# Antibody Fv substitutions against the heme-degrading monooxygenase HmoA

Target, HmoA from Trichococcus (possibly a single domain of it): MFIQARKLSIARGFSEAAVNKFKTSTLLPQQPGFDSIETYLRSVNKESEEVLVLIKWDTKKDWQNWEKSDVHKAGHRIKKERPEYILGMEMSYYESF

Starting Fv, numbered sequentially along each chain: VH: QVQLQESGAEVMKPGASVKISCKATGYSVYSYFTEWMKQRPGGGLEYIGEINLKFGLLYYNEKFKGKATFTADTSSNTAYMQLSSLTSEDSAVYYCARQLGKGDYWGQGTTLTVSS VL: DIELTQSPATLSVTPGDSVSLSCRASQSVRFFLHWYQQKSHEPPRLLIKYVKYRESGIPSRFSGSGSGTDFTLSINSVETEDFGMYFCGQTSRDTDTFGGGTKLEIK

Backbone model:
Amino acid sequence: MFIQARKLSIARGFSEAAVNKFKTSTLLPQQPGFDSIETYLRSVNKESEEVLVLIKWDTKKDWQNWEKSDVHKAGHRIKKERPEYILGMEMSYYESF
Amino acid sequence: QVQLQESGAEVMKPGASVKISCKATGYSVYSYFTEWMKQRPGGGLEYIGEINLKFGLLYYNEKFKGKATFTADTSSNTAYMQLSSLTSEDSAVYYCARQLGKGDYWGQGTTLTVSS
Amino acid sequence: DIELTQSPATLSVTPGDSVSLSCRASQSVRFFLHWYQQKSHEPPRLLIKYVKYRESGIPSRFSGSGSGTDFTLSINSVETEDFGMYFCGQTSRDTDTFGGGTKLEIK
């Protein structure tokens, strides 16, 4: 199991919108070795909400194949501005023991 | 459907305390901020503060520290604000609201009159 | 505390007119500015959050713009149901604050 974790800082009241855009606008479910996408509300404070998005792959190789794919590279060439309500984003990577 | 139902109008004497309730329907008071606002006659809104039980968060406007105290009860799904040491300056309409999250909803307001 | 100054204090208009309401902050609130409507004998209602994002059920004739310190609520073709008070509010710092309001009234 290989996991790409995205930690999103989101303006209060936009977590559902941010999560839905993430889940519905991707081709990830069609990719070889894609396992699941899971979303969690981690914390809320006065200004923002923190959401964790976990994209799970069967193997690291499956994720590497996605990263190198024509579909993924084409998505990078068509840059879309990040919505204002996404205040920040951090990426982390995990592998099962 | 989301609703916030506040307790009824209060007439109080100076020096007393009052506890205003805000019963939530259609969502859990545990998971959302309950905000409290004051509105005097003629009008501007003034933020008192807010509480979120799930994350253990309490925020008070400095002007209302020692005046207002927030609590909530998940079994009755009700938020409360206590106002202490009442003066005529506390005469106002008080609103609870669910601010931010899955939309914003306000209670109908509680009129407090403090007179001798 | 961040002071919000709304202008004008009162707008007298005929249904069908288009209007703009101003909110100015004493220091930057970035995009953490919200607009509320309050009709007589009713609680406030959130119209627009974070400058430009209409709440569910709010008609498209309402729109918001601005950033930092200067913000505008626009109402295209005012309807009779739109008359009432309009407040801006900010949530960029520890203490939320509201403007003094603009009254939209029938001419």

All structures and binding changes were predicted by computer, and none was measured in the laboratory.

## CDR-H3

The first step, VH L100R, was expected to enhance affinity, and this variant became the parent. The starting Fv could not be placed reliably on the target, whereas VH Arg100 formed a main-chain hydrogen bond with target Gly13. Its positive charge lay unfavorably close to target Arg12, so side-chain chemistry did not readily explain the gain.

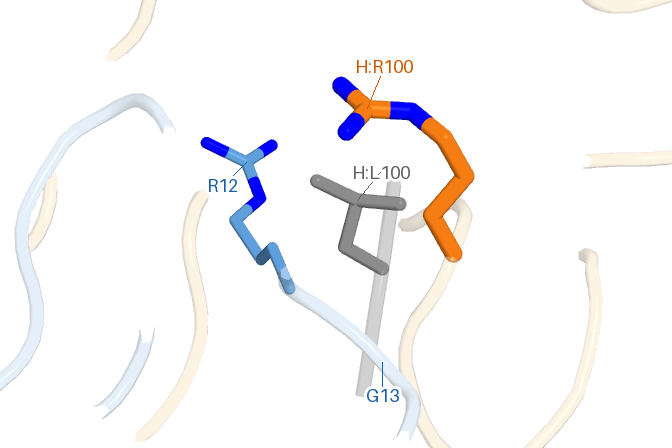
VH L100R beside target Arg12 and Gly13, with the old side chain gray, the new one orange and target residues blue. Here and below, any dashes link polar atoms that lie close in one sampled model; the text counts only contacts that most of the models share.

VH R100F left predicted affinity essentially unchanged, and the parent was kept. The ring lay against target Arg12 and the bond to Gly13 survived, suggesting that the position did not need a charge.

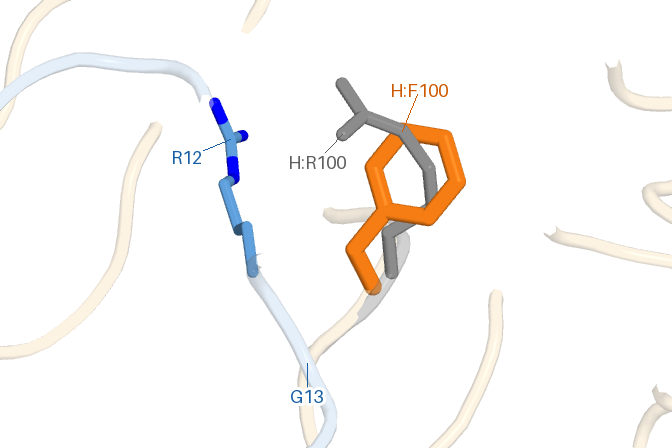
VH R100F with target Arg12 and Gly13.

## CDR-H2 and the surrounding loops

VH Y59W was predicted to destabilize the complex and was dropped. VH Tyr59 had rested against target Lys46 and hydrogen-bonded to its backbone. With tryptophan, which is bulkier and lacks the hydroxyl, no dependable binding mode emerged.

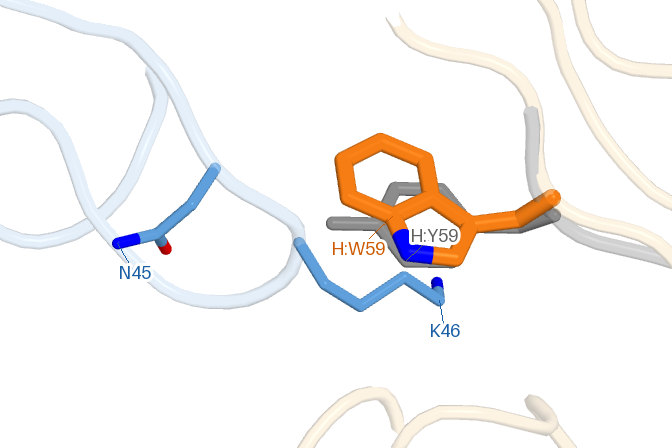
VH Y59W with target Asn45 and Lys46.

VL F32L/Y53H came out far behind in the prediction and was discarded. VL Phe32 had only grazed target Glu47, while VL Tyr53 had lain against target Phe14 and Tyr85. The variant's placement became uncertain, possibly through loss of aromatic surface, but neither substitution was tested alone.

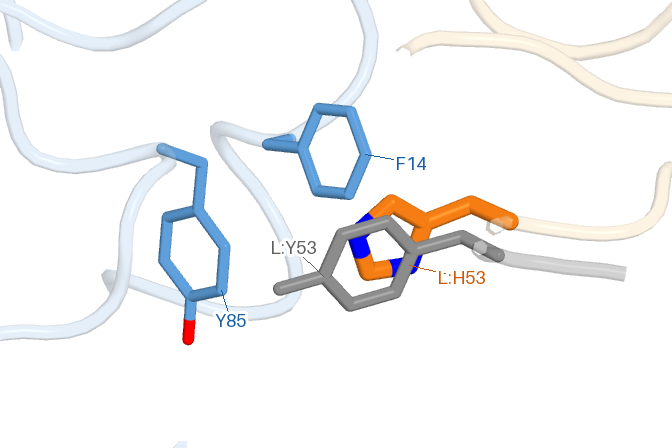
VL Y53H with target Phe14 and Tyr85.

VH F33W with VL D96T was predicted to stabilize the complex, giving a new parent. VH Trp33 kept the phenylalanine's contacts with target Arg12, Val44 and Asn45, and VL Thr96 replaced a salt bridge to target Lys46 with a hydrogen bond. Elsewhere, VH Leu57 reached target Val44, VH Lys102 paired with Glu16 and VL Arg93 gained a backbone hydrogen bond to Glu47, while the Gly13 bond disappeared. The benefit could not be assigned to either substitution.

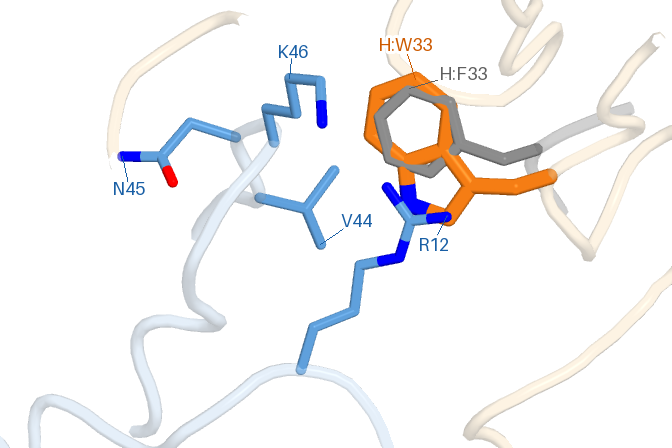
VH F33W with target Arg12, Val44, Asn45 and Lys46.

VH Y59R was expected to reduce affinity sharply and was not retained. The tyrosine's contacts with target Lys46 gave way to an uncertain binding mode, plausibly because arginine brought a like charge toward that lysine.

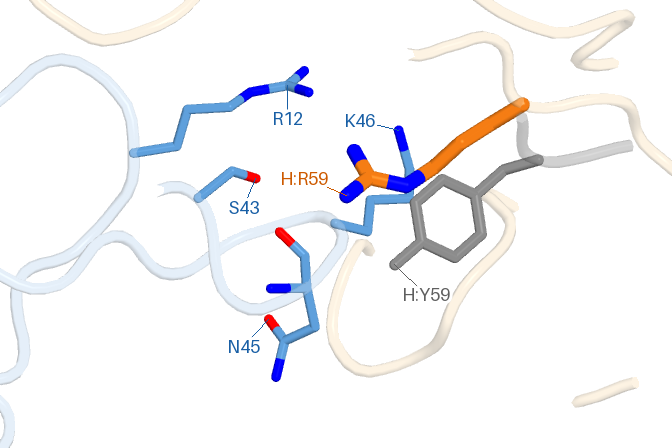
VH Y59R with target Arg12, Ser43, Asn45 and Lys46.

VH F55W/R100F came out ahead in the prediction and was carried forward. VH Trp55 lay along the target strand at Leu41, Arg42 and Ser43, where phenylalanine had touched Leu41, Ser43 and Val44. VH Phe100 replaced the like-charge approach to target Arg12 with ring packing. VH Trp33 shifted from target Val44 to Lys46, VH Glu50 also packed against Lys46, and contacts with Glu16 and Phe14 from VH Lys102 and VL Lys49 receded. R100F alone had been neutral, but in a different parent, so the individual contributions remained unresolved.

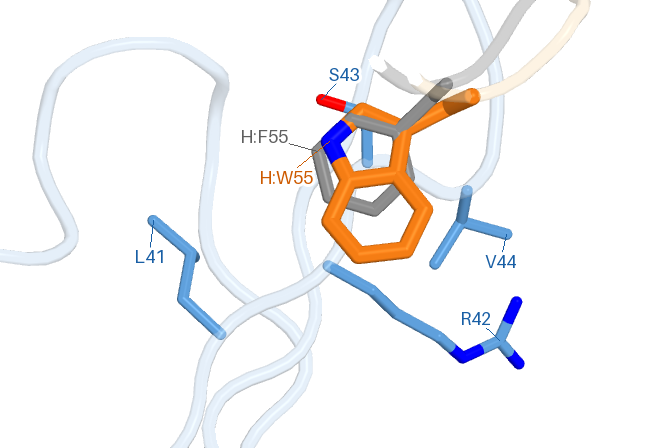
VH F55W with target Leu41, Arg42, Ser43 and Val44.

## CDR-L1 and CDR-L2

VL Y50F was predicted to be harmless but offered no gain, so tyrosine stayed. Phenylalanine still met target Phe14 but lost the Ala11 contact and the hydrogen bond to the Arg12 backbone. VH Tyr59 also lost its bond to target Lys46, so neither hydrogen bond appeared essential.

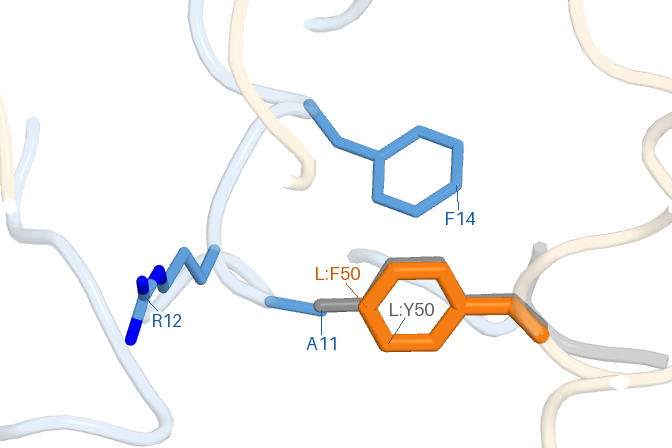
VL Y50F with target Ala11, Arg12 and Phe14.

A large drop in affinity was predicted for VL F31Y/Y53F, which was set aside. VL Phe31 had nestled among target Ala11, Glu84, Tyr85 and Leu87, but tyrosine reached only Leu87. VL Phe53 preserved the contact with target Phe14, and several CDR-H2 contacts loosened. An added hydroxyl may have fitted poorly at VL 31, although the pairing left this unproven.

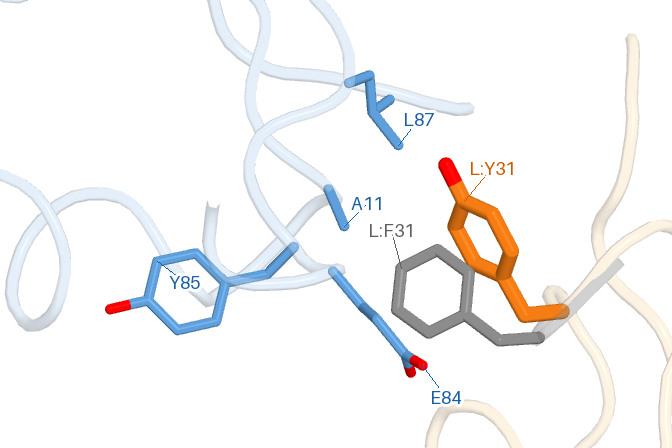
VL F31Y with target Ala11, Glu84, Tyr85 and Leu87.

## The surfaces around target Arg12 and Lys46

VH Y59Q made no appreciable difference to the prediction, and the parent stood. Glutamine only brushed target Lys46, giving up the tyrosine's hydrogen bond and its contact with Asn45. Together with the tryptophan and arginine variants, this suggested that VH 59 tolerated a smaller neutral residue better than extra bulk or positive charge.

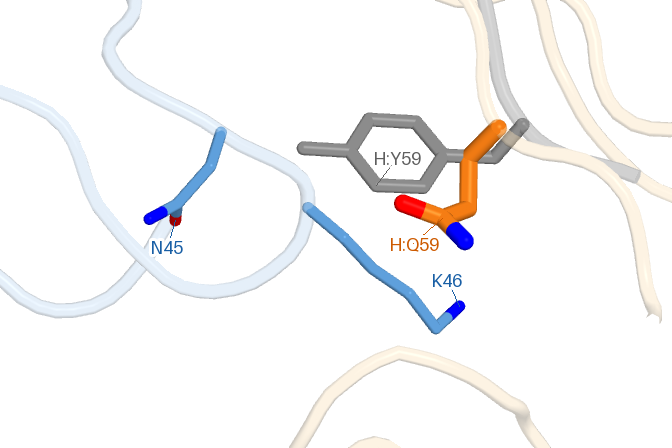
VH Y59Q with target Asn45 and Lys46.

VH E50R with VL Y50D was predicted to be very harmful and was rejected. VH Glu50 had formed salt bridges with target Arg12 and Lys46, and VL Tyr50 had covered target Ala11 and Phe14. The variant could not be positioned reliably. Charge repulsion at the first site, a carboxylate against nonpolar surface at the second, or both could have been responsible.

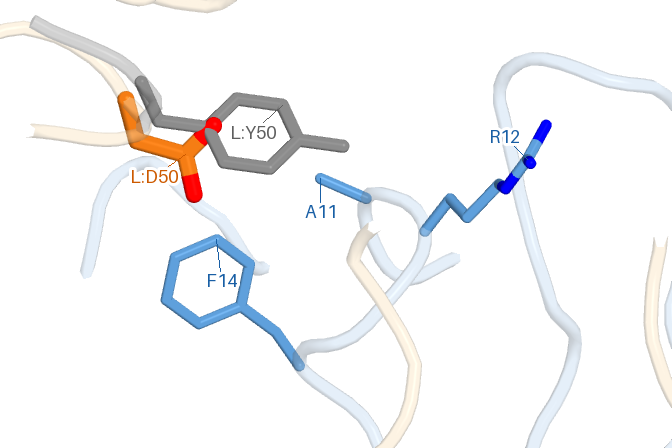
VL Y50D, laid onto the parent's pose, with target Ala11, Arg12 and Phe14.

VH L57I with VL Y50W fell far behind the parent in the prediction and went no further. VH Ile57 touched target Val44 instead of Ser43. VL Trp50 lay against target Ala11, Arg12 and Phe14 without the tyrosine's hydrogen bond, and VH Glu50, VH Tyr59 and VL Phe32 lost some packing. Since VL Y50F had lost that bond harmlessly, ring size or isoleucine branching seemed likelier causes.

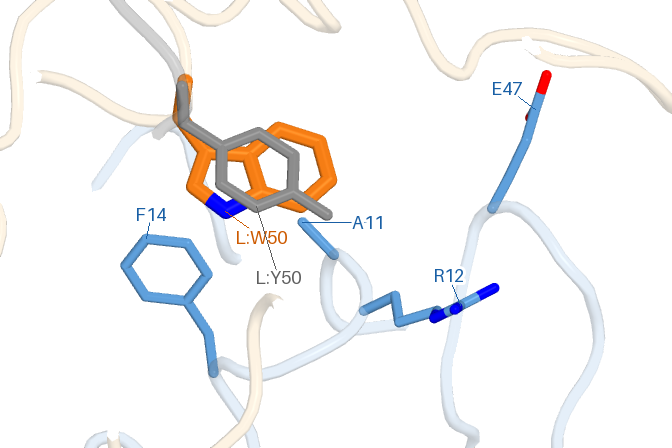
VL Y50W with target Ala11, Arg12, Phe14 and Glu47.

VL T95V had no evident effect on predicted affinity and was not adopted. Threonine and the similarly shaped valine both made only marginal contact with target Lys46, so the hydroxyl probably contributed little.

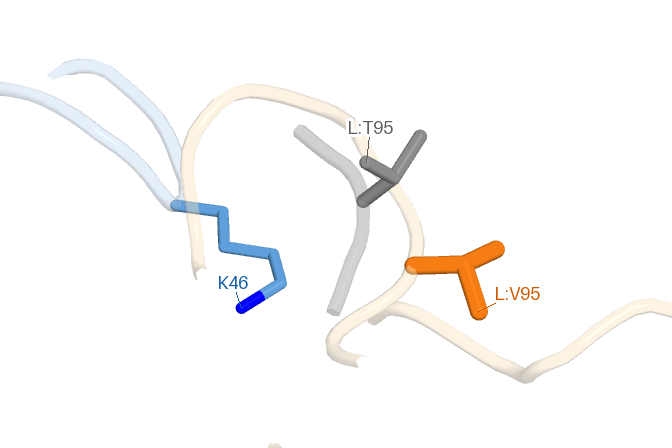
VL T95V with target Lys46.

VH E50Y/L57M was predicted to destabilize the complex severely, leaving the parent in place. VH Tyr50 touched target Lys46 but could not form the glutamate's salt bridges, and VH Met57 contacted target Val44 rather than Ser43. VH Tyr59 came away from target Asn45 and Lys46. A new salt bridge from VH Glu35 to Lys46 and backbone bonds from CDR-H3 to Arg12 and Gly13 apparently did not compensate.

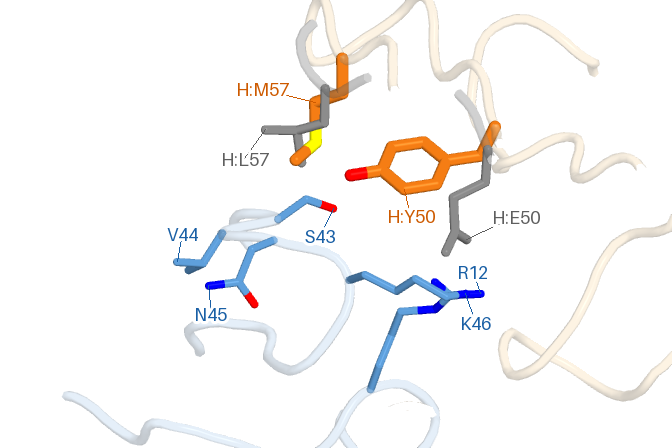
VH E50Y/L57M with target Arg12, Ser43, Val44, Asn45 and Lys46.

For VH E50R with VL T96D, the expected loss of affinity was large, and the pair was discarded. VH Glu50's salt bridges and VL Thr96's hydrogen bond to target Lys46 were replaced by an ill-defined binding mode. Aspartate at VL 96 had paired with that lysine in earlier parents, making the charge reversal the more plausible cause, though it was never tested alone.

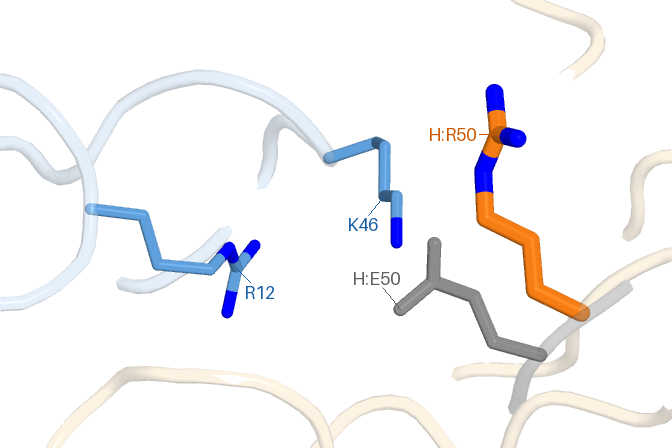
VH E50R with target Arg12 and Lys46.

VH W33F/F100S was expected to reduce affinity and was not kept. VH Phe33 retained target Arg12 and reached Val44 but lost Asn45 and Lys46. VH Ser100 left Arg12 and merely skimmed Gly13. The smaller side chains probably covered these basic residues less well, despite new VL contacts with target Phe14 and Tyr85.

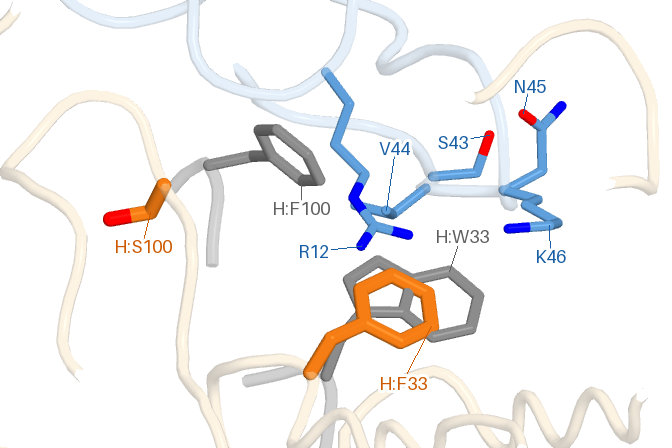
VH W33F/F100S with target Arg12, Ser43, Val44, Asn45 and Lys46.

## The whole interface

The best design, from the seventh step, carried VH F33W/F55W/L100F and VL D96T. It came out far ahead of the starting Fv in the prediction, with moderate confidence in the modelled interface.

Its sequence was: VH: QVQLQESGAEVMKPGASVKISCKATGYSVYSYWTEWMKQRPGGGLEYIGEINLKWGLLYYNEKFKGKATFTADTSSNTAYMQLSSLTSEDSAVYYCARQFGKGDYWGQGTTLTVSS VL: DIELTQSPATLSVTPGDSVSLSCRASQSVRFFLHWYQQKSHEPPRLLIKYVKYRESGIPSRFSGSGSGTDFTLSINSVETEDFGMYFCGQTSRDTTTFGGGTKLEIK

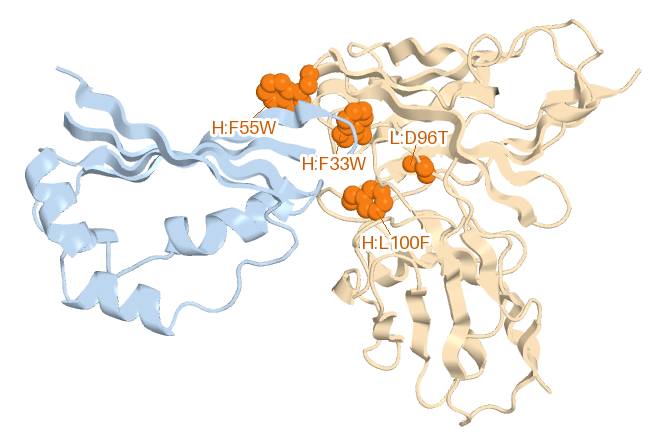
The complex, with the target pale blue, the Fv pale orange and side chains that differ from the start as orange spheres.

The predictions favored a binder that met target Arg12 and Lys46 with acids flanked by aromatic rings. VH Glu50 bridged both, VH Glu35 paired with Arg12, and VH Trp33, Tyr47, Tyr59 and Phe100 supplied packing, while VL Thr96 hydrogen-bonded to Lys46. VH Trp55 and Leu57 covered the strand from target Leu41 to Ser43. Aromatic residues at VL 31, 32, 50 and 53 suited the largely nonpolar patch of target Ala11, Phe14, Tyr85 and Leu87. At its edge, VL Arg30 and Lys52 paired with target Glu47 and Glu84, respectively.

Glutamine at VH 59, phenylalanine at VL 50 and valine at VL 95 were tolerated. The predictions disfavored tryptophan or arginine at VH 59. On evidence from paired substitutions only, they also argued against replacing VH Glu50 or Leu57, shrinking VH 33 and 100, or altering the VL aromatic cluster beyond Y50F.